Q: What is the target, and where does the starting binder sit on it? Both chains are numbered sequentially from their first residue, not by an antibody scheme.
Target sequence: MIEELPLIPIETKETHSPEETESLGAYVGETYPDTQVIALLGELGAGKTAFVRGLARQRQTVDQVSSPTYAIVNEYRGKRPICHFDMYRITDSDSLYDIGWEDYLSSGGLCVVEWSENILDALPEGTLFVRIEKTGEQSRRITLLKKEGEGC
Starting nanobody: QVQLQESGGGLVQAGGSLRLSCAASGGYLSIVAMAWFRQAPGKAREFAAGINILDGYTDYEDSVKGRFTISRDNAKNTMYLQMNSLKPEDTAVYYCAARTVLRRGSFYLEGKMNYWGKGTQVTVSS

The two are predicted to dock like this:
């Protein structure tokens, strides 16, 4: 597996409530409709779940959005489904294979990945990175990034 | 390019406390981890404390665990090192460092840090 991935920022937004963060998730889903993988970067409580609710709203999925930490993957069903992963416990290629990562990539749905640094070499071209940082109790800075050298 | 500016160093008696600050500017949106390294007189520069910006997890060199606390204020793009129960062996130049390349595993290898501050002197007298 590759150990390093240089990223460059392409867009930065600020939000001032969980509802604004959710709306930004919907904005990203609308603006980048062909993205196969969205990699979420952010600490616990930063707003990743709110962002994913926005993605789910834009895709009109039907299941409740929640953290996939214990399940490893949550599937949100719909015409444009979302598979939401937490890769924290994925430490080798056998574990990644066992959860069916390649099958999810080929499914036509959106893969949203937390802890993507555990699977850097398995991320496809065009992966959109979304970093969510707390800047206050209700406020967040959300940065969209891409791999260095990729076109838009 | 990322620019790092340390402050808060100085002279303090053993048992005392200091708080170091490192303000990031320029290309700081790419920062994925930050760390403090220190170089005591006649010694190699060594890792002291680090913070993974992406998940908030911290790591410490064994000799400072329980005495030093690293933290970050994202709104100010500033990292802090709270140093308590200081000992004469903590005397060193303390360097702020930042990493802008996402990586698997440890972010705090000296040769892999992308940007460095100029350092701030901490002197602990007995």

A: The target is TsaE, the tRNA threonylcarbamoyladenosine biosynthesis protein from Eubacteriales, possibly just one domain of it. TsaE is an ATPase that helps bacteria make a universal tRNA modification. Everything here, from structures to effects on binding, is computed from models and remains untested by experiment.

The site is mostly strands, plus a helix spanning target Ser116 to Asp121. Target Leu5, Leu7, Leu120 and Phe129 offer a greasy patch. Around it lie acids (Glu4, Glu43, Glu117, Glu133) and arginines (Arg131, Arg141). In the starting model, binder Leu102 in CDR3 sits on the greasy patch, while binder Arg99, Arg103 and Lys112 form salt bridges with target Glu4.

Q: The first mutant has three CDR1 substitutions: leucine 29 to valine, serine 30 to asparagine and isoleucine 31 to leucine. Leu29 packs on target Pro9, Thr12 and Arg141. The backbones of Leu29 and Ile31 hydrogen-bond to target Arg131, and Ser30 makes only light contact. Does this mutant show enhanced predicted affinity over the baseline?

A: No, diminished, by the prediction, so the baseline stays. None of the three new residues is placed confidently, so the contacts don't explain the loss. Valine's smaller side chain may fill the space at Pro9 and Thr12 less well, but the three changes can't be separated.

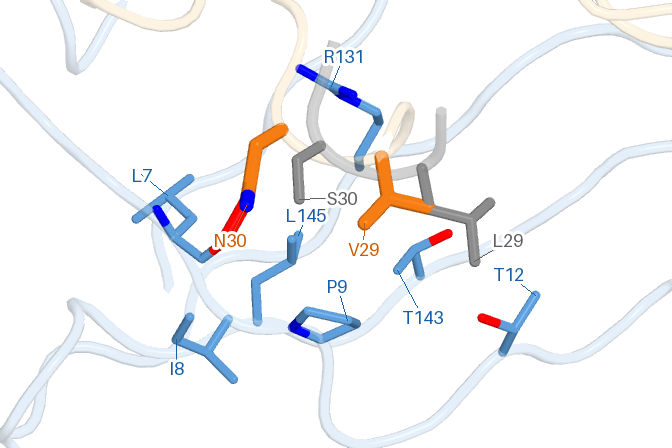
Leucine 29 to valine and serine 30 to asparagine, old side chains gray and new ones orange, near target residues in blue including Pro9, Thr12 and Arg131. These views use one predicted model apiece and draw its polar contacts as dashes; some don't hold up in repeat predictions, and the text doesn't count them.

Q: Next, tyrosine 28 to phenylalanine in CDR1 with aspartate 55 to arginine in CDR2. Tyr28 lightly touches target Arg131 and Arg141; Asp55 lightly touches target Glu43 and Trp115. Is predicted binding gained or reduced?

A: Gained, by a wide margin, and this mutant becomes the baseline. Arg55 packs on target Trp115, forms a salt bridge with Glu117 and hydrogen-bonds to the backbone of Gly42, though it also lies near the like-charged Lys48. Phe28 still only grazes Arg141. The likely reason is charge: a basic residue suits the acids here better than aspartate does. The pair is untested separately.

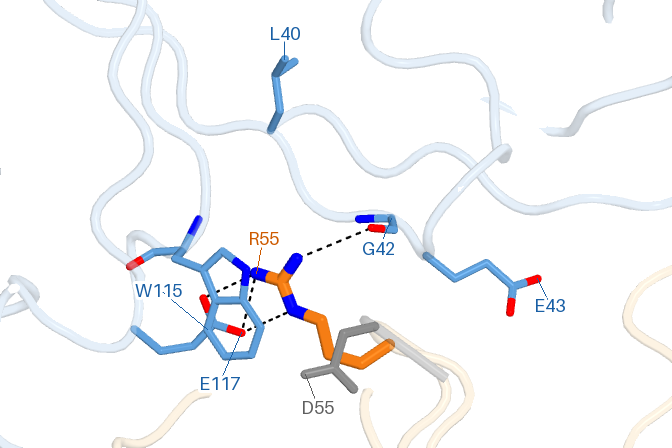
Aspartate 55 to arginine, beside target Gly42, Glu43, Trp115 and Glu117.

Q: Isoleucine 31 to leucine and valine 32 to serine, both in CDR1. Ile31 bonds to target Arg131 through its backbone, and Val32 brushes the same residue. Gain, loss or no change in predicted binding?

A: Loss, a plain one, and the baseline stays. Leu31 keeps the backbone bond and Ser32 still brushes Arg131, so the direct contacts don't explain it. The model does lose neighboring contacts: Leu29 with target Arg141, Ser30 with the backbone of Leu7, and Arg99 with Glu4. Those losses may matter more than the one gain, Leu102 packing on Leu41.

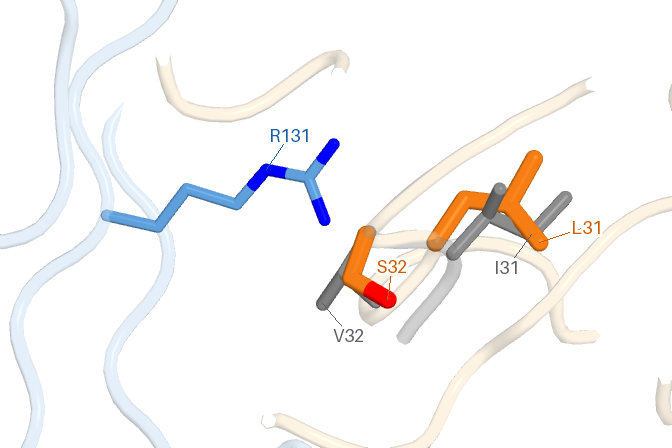
Isoleucine 31 to leucine and valine 32 to serine, near target Arg131.

Q: Two CDR2 substitutions: isoleucine 53 to leucine and arginine 55 to tyrosine. Ile53 lightly touches target Glu133, while Arg55 holds Trp115, Glu117 and the Gly42 backbone. Would this strengthen the binder's predicted grip?

A: Yes, the models predict a plainly stronger grip, and this is the new baseline. Tyr55 packs on target Gly42, Trp115 and Glu117, and hydrogen-bonds to Glu117. Leu53 makes light contact with Arg131 instead. Binder Arg72, in the framework, gains a salt bridge with Glu43, while Arg99 loses Glu4 and Arg104 its backbone pairing with Glu3. Tyrosine probably suits the spot because it is aromatic, like Trp115, yet polar enough to bond Glu117.

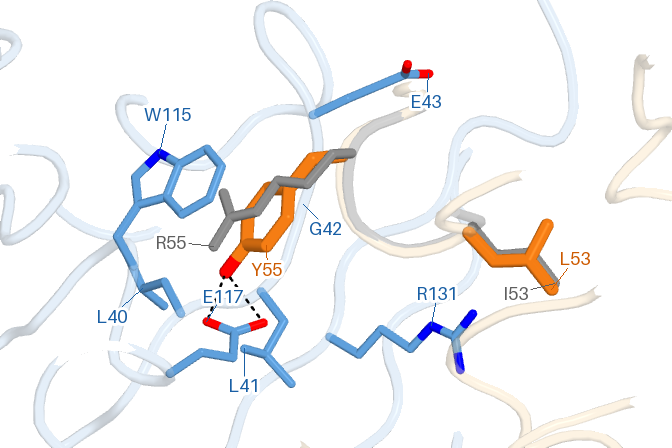
Arginine 55 to tyrosine and isoleucine 53 to leucine, near target Gly42, Trp115, Glu117 and Arg131.

Q: Now leucine 29 to glutamate, tyrosine 55 to asparagine and tyrosine 57 to arginine. Leu29 and Tyr55 keep the contacts already described, and Tyr57, in CDR2, packs on target Trp115. Is it correct to say that this mutant outperforms the baseline in predicted binding?

A: Incorrect; it is predicted to underperform by a wide margin, and the baseline stays. Glu29 keeps its backbone bond to Arg131 but trades its packing on Pro9, Thr12 and Arg141 for Thr143. Asn55 only grazes Glu43 and Trp115, and Arg57 has no steady contact. The likely cost is the lost aromatic cover on Trp115, though no single substitution can be blamed.

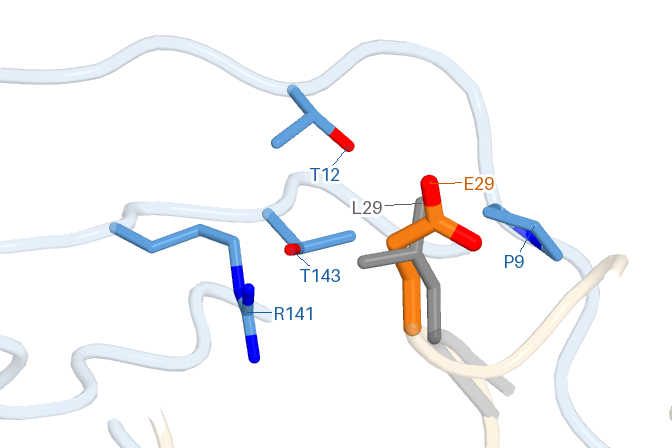
Leucine 29 to glutamate, near target Pro9, Thr12, Arg141 and Thr143.

Q: Tyrosine 55 to lysine comes with leucine 102 to tyrosine. Leu102 packs on target Leu5, Leu7, Glu117, Leu120 and Phe129, and pairs backbone to backbone with Leu5. What would you expect this to do to the strength of binding, if anything?

A: Probably weaken it, and by a lot; the baseline stays. Yet the modelled contacts look rich. Lys55 packs on Trp115 and forms a salt bridge with Glu117, while Tyr102 keeps Leu102's contacts and adds Leu41 and hydrogen bonds to Ser116 and Glu117. The visible cost is next door, where Val101 loses Leu5 and Pro6. Tyrosine's extra bulk may be what disturbs it.

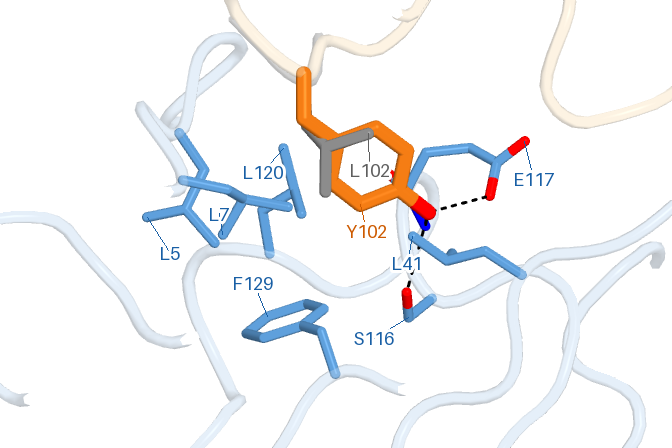
Leucine 102 to tyrosine, among target Leu5, Leu7, Ser116, Glu117 and Phe129.

Q: Phenylalanine 28 to glutamine and arginine 103 to asparagine. Phe28 grazes target Arg141; Arg103, in CDR3, packs on Glu4 and forms a salt bridge with it. Does this mutant show enhanced predicted affinity?

A: No, strongly diminished in the prediction, so the baseline stays. Gln28 has no steady contact, and Asn103 only skims several residues, Glu4 among them. Binder Arg72 also swaps its Glu43 salt bridge for one with Glu133, closer to target Arg131 and Arg141. A neutral asparagine cannot form arginine's salt bridge with Glu4, which probably contributes.

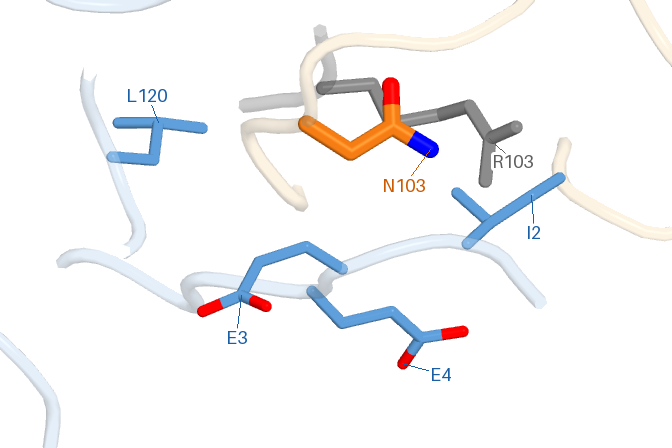
Arginine 103 to asparagine, near target Ile2, Glu3, Glu4 and Leu120.

Q: Leucine 53 to phenylalanine with arginine 104 to tryptophan. Leu53 lightly touches target Arg131. Arg104, in CDR3, packs on Asn118 and hydrogen-bonds to the backbones of Thr91 and Asn118. Is predicted binding gained or reduced?

A: Reduced, by a wide margin, and the baseline stays. Neither new side chain can be placed with confidence, so the contacts leave the reason open. One plausible factor is that tryptophan lacks arginine's charge and much of its hydrogen-bonding capacity.

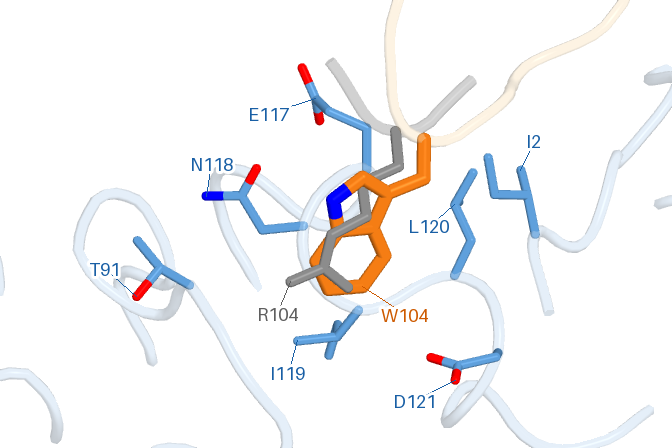
Arginine 104 to tryptophan, near target Thr91, Asn118 and Asp121.

Q: Serine 30 to glycine, tyrosine 57 to arginine and leucine 102 to phenylalanine. Ser30 lightly touches target Leu7, Pro9 and Arg131; Tyr57 packs on Trp115; Leu102 fills the greasy patch. Gain, loss or no change in predicted binding?

A: Loss, a large one, and the baseline stays. Phe102 keeps every main contact of Leu102, but Val101 again loses Leu5 and Pro6, as it does beside Tyr102. Arg57 has no steady contact and Gly30 only a light one. An aromatic ring at 102 may crowd its neighbor, although the other two substitutions could also be costly.

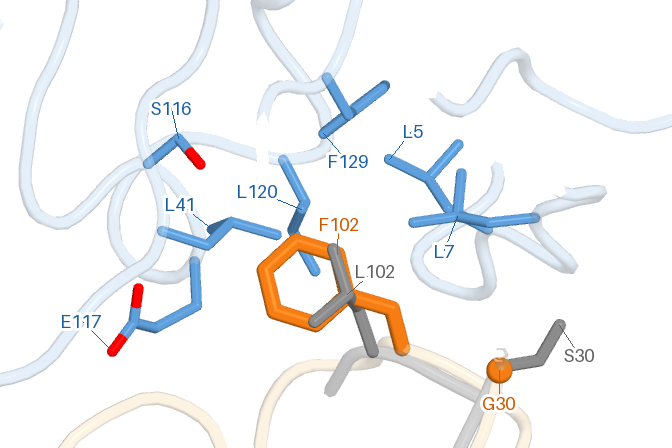
Leucine 102 to phenylalanine and serine 30 to glycine, near target Leu5, Leu7, Leu120 and Phe129.

Q: Tyrosine 57 to glycine and leucine 102 to isoleucine, at two positions whose contacts are now familiar. Would this strengthen the predicted grip?

A: No, it is predicted to weaken the grip plainly, and the baseline stays. Ile102 keeps the backbone pairing with Leu5 and packs on Leu7, Glu117 and Leu120, but no longer on Leu5 or Phe129. Gly57 touches nothing steadily. Tyr55 gains a bond to the Trp115 backbone and Arg99 a salt bridge with Glu4, which evidently don't compensate. Glycine simply has no side chain to cover Trp115.

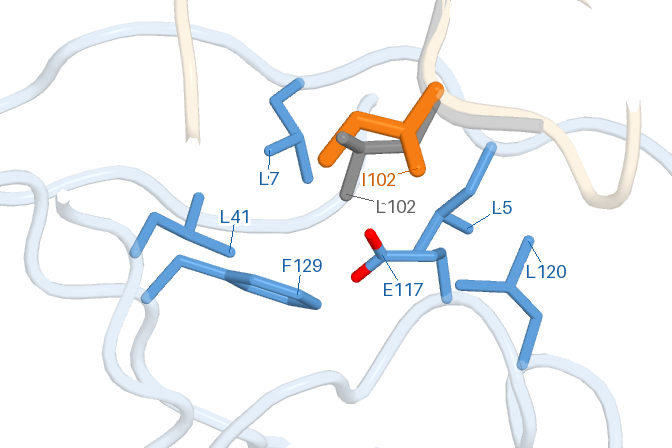
Leucine 102 to isoleucine, near target Leu5, Leu7, Leu120 and Phe129.

Q: Alanine 33 to tyrosine in CDR1, with arginine 99 to threonine and threonine 100 to asparagine in CDR3. Ala33 and Arg99 have no steady contact in the baseline, and Thr100 grazes target Pro6 and Leu7. Is it correct to say that this mutant outperforms the baseline in predicted binding?

A: Correct; it is predicted to be plainly better and becomes the new baseline. Asn100 pairs with Leu7 backbone to backbone, and its side chain also bonds to the Leu7 backbone. Tyr33 grazes Glu117, and Thr99 remains without steady contact. Asparagine's polar side chain is the likeliest help, though the three substitutions arrive together.

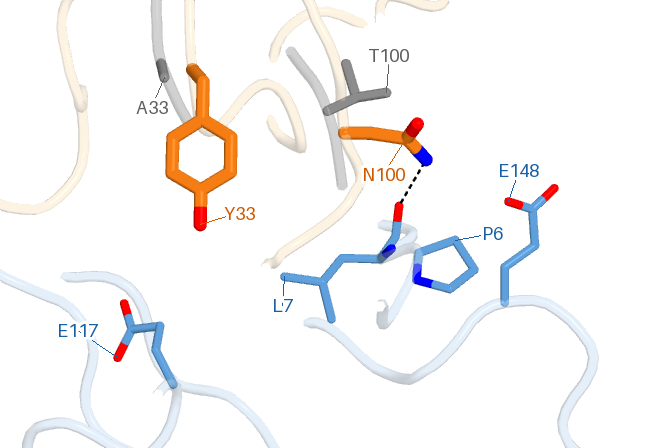
Threonine 100 to asparagine and alanine 33 to tyrosine, near target Pro6, Leu7 and Glu117.

Q: Leucine 53 to isoleucine and valine 101 to tyrosine. Leu53 grazes target Arg131; Val101, in CDR3, packs on Glu4 and Pro6. What would you expect this to do to binding, if anything?

A: Probably weaken it, plainly but not drastically; the baseline stays. Tyr101 actually adds packing on Leu5, and Ile53 still makes only light contact. Meanwhile Leu102 loses Leu5, Arg104 loses a salt bridge with Asp121, and Lys112 stops packing on Glu4. The bulkier tyrosine may unsettle these neighbors.

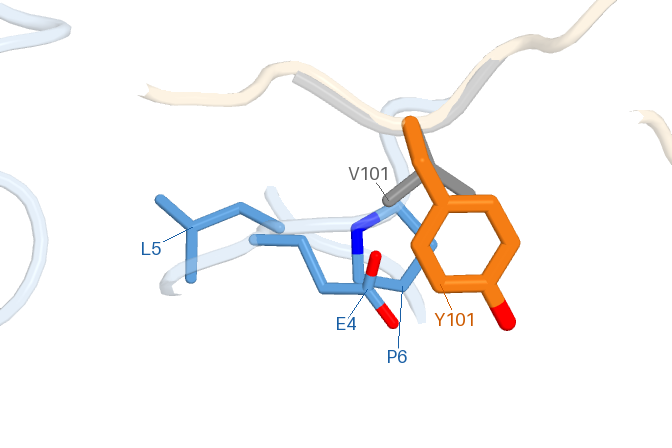
Valine 101 to tyrosine, near target Glu4, Leu5 and Pro6.

Q: Tyrosine 33 to phenylalanine and valine 101 to leucine. Tyr33 grazes target Glu117, and Val101 packs as before. Does this mutant show enhanced predicted affinity?

A: No, comparable, so the baseline stays. Leu101 keeps the packing on Glu4 and Pro6, as expected of another modest nonpolar side chain, and Phe33 has no steady contact. Asn100 gains Pro6 and Leu102 gains Leu41, while Arg104 loses its links to Glu3, Asp121 and the Asn118 backbone.

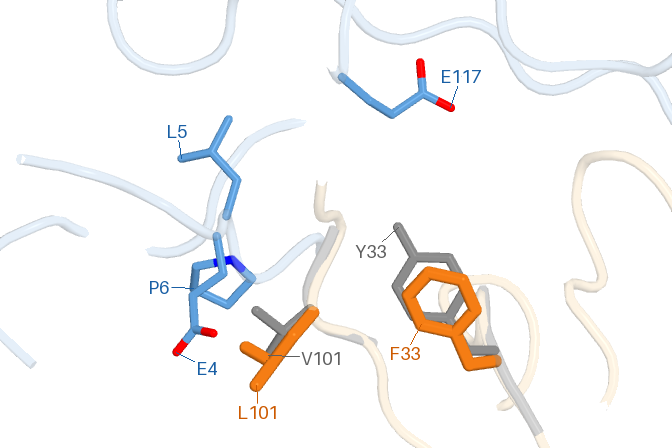
Valine 101 to leucine and tyrosine 33 to phenylalanine, near target Glu4, Leu5, Pro6 and Glu117.

Q: Serine 30 to leucine, tyrosine 33 to valine and leucine 102 to isoleucine. Ser30 now packs on target Ile8, while Tyr33 and Leu102 are as described. Is predicted binding gained or reduced?

A: Reduced, by a wide margin; the baseline stays. Leu30 packs on Leu7, Arg131 and Leu145, but Leu29 loses Pro9 and Arg141, and Asn100 loses its backbone pairing with Leu7. Val33 has no steady contact. Ile102 again misses Leu5 and Phe129, so its different shape may fit the patch poorly.

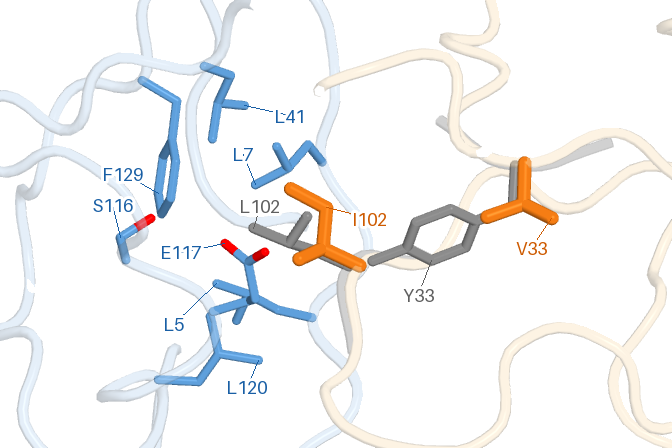
Leucine 102 to isoleucine and tyrosine 33 to valine, near target Leu5, Leu7, Glu117 and Phe129.

Q: Valine 32 to proline and lysine 112 to asparagine. Val32 grazes target Leu7 and Arg131; Lys112, in CDR3, packs on Glu4 and forms a salt bridge with it. Gain, loss or no change in predicted binding?

A: Loss, a large one, and the baseline stays. Asn112 has no steady contact, and Pro32 only grazes Arg131. Leu29 also loses Pro9, and Arg104 loses Asp121. Losing lysine's positive charge opposite Glu4 is a likely part of the cost, but proline's share is unknown.

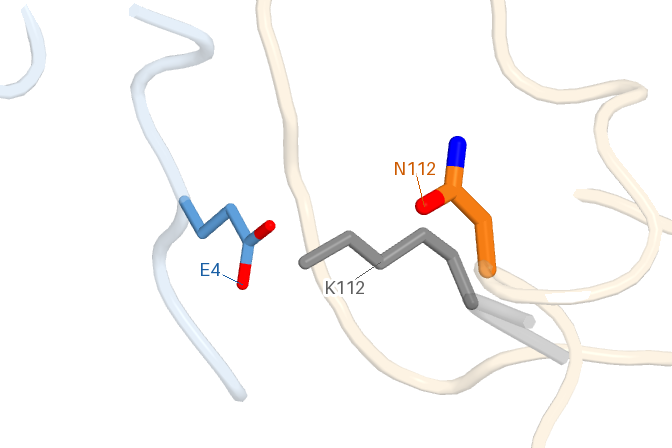
Lysine 112 to asparagine, near target Glu4.

Q: Serine 30 to proline, valine 32 to arginine and leucine 102 to proline. Ser30 packs on target Ile8, Val32 grazes Leu7 and Arg131, and Leu102 holds the greasy patch. Would this strengthen the predicted grip?

A: No, it is predicted to weaken the grip severely, and the baseline stays. The model gives no trustworthy placement for any of the three, so the contacts can't assign the cause. Arg32 would put a positive charge near target Arg131, which is unlikely to help.

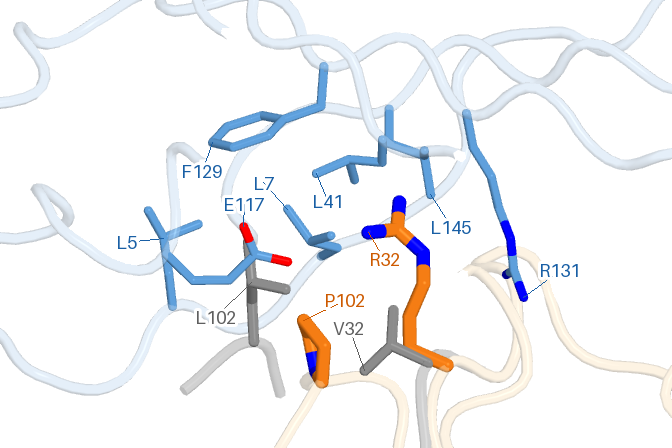
Leucine 102 to proline and valine 32 to arginine, laid onto the earlier design's pose near target Leu5, Leu7, Phe129 and Arg131.

Q: Which design stands as the overall best?

A: The baseline set by the mutant with Tyr33, Thr99 and Asn100, which also carries Phe28, Leu53 and Tyr55. It is predicted to bind far better than the starting nanobody.
Final nanobody: QVQLQESGGGLVQAGGSLRLSCAASGGFLSIVYMAWFRQAPGKAREFAAGINLLYGYTDYEDSVKGRFTISRDNAKNTMYLQMNSLKPEDTAVYYCAATNVLRRGSFYLEGKMNYWGKGTQVTVSS

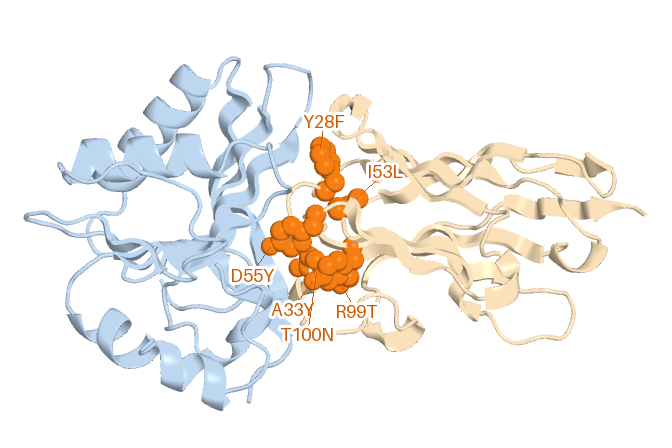
The whole final complex, target pale blue and binder pale orange, with side chains that differ from the start as orange spheres.

Q: What does this target want from a binder?

A: The predictions favor leucine at 102, on the patch formed by target Leu5, Leu7, Leu120 and Phe129. Tyrosine, phenylalanine, isoleucine and proline there all appear in weaker mutants, though always with other substitutions. Beside Trp115 and Glu117, they favor tyrosine at 55: arginine improves on aspartate, tyrosine on arginine, and asparagine and lysine sit in much weaker mutants. Tyr57 seems worth keeping, since arginine or glycine there loses Trp115.

Opposite the acids, positive charge looks valuable: Arg103 and Lys112 at Glu4, and Arg104 near Asp121. Asn100 suits the Leu7 backbone. In CDR1, nonpolar Leu29 fits Pro9 and Thr12, and changes at 30 to 32 have brought no gain. Some positions are more forgiving: valine and leucine at 101 appear interchangeable, as do tyrosine and phenylalanine at 33.

What to avoid is acid near Glu43 and Glu117, neutral replacements for the basic residues facing Glu4, and extra bulk at 101 or 102. Contact-rich models can still rank poorly, and most substitutions are tested in groups, so these remain leanings, not rules.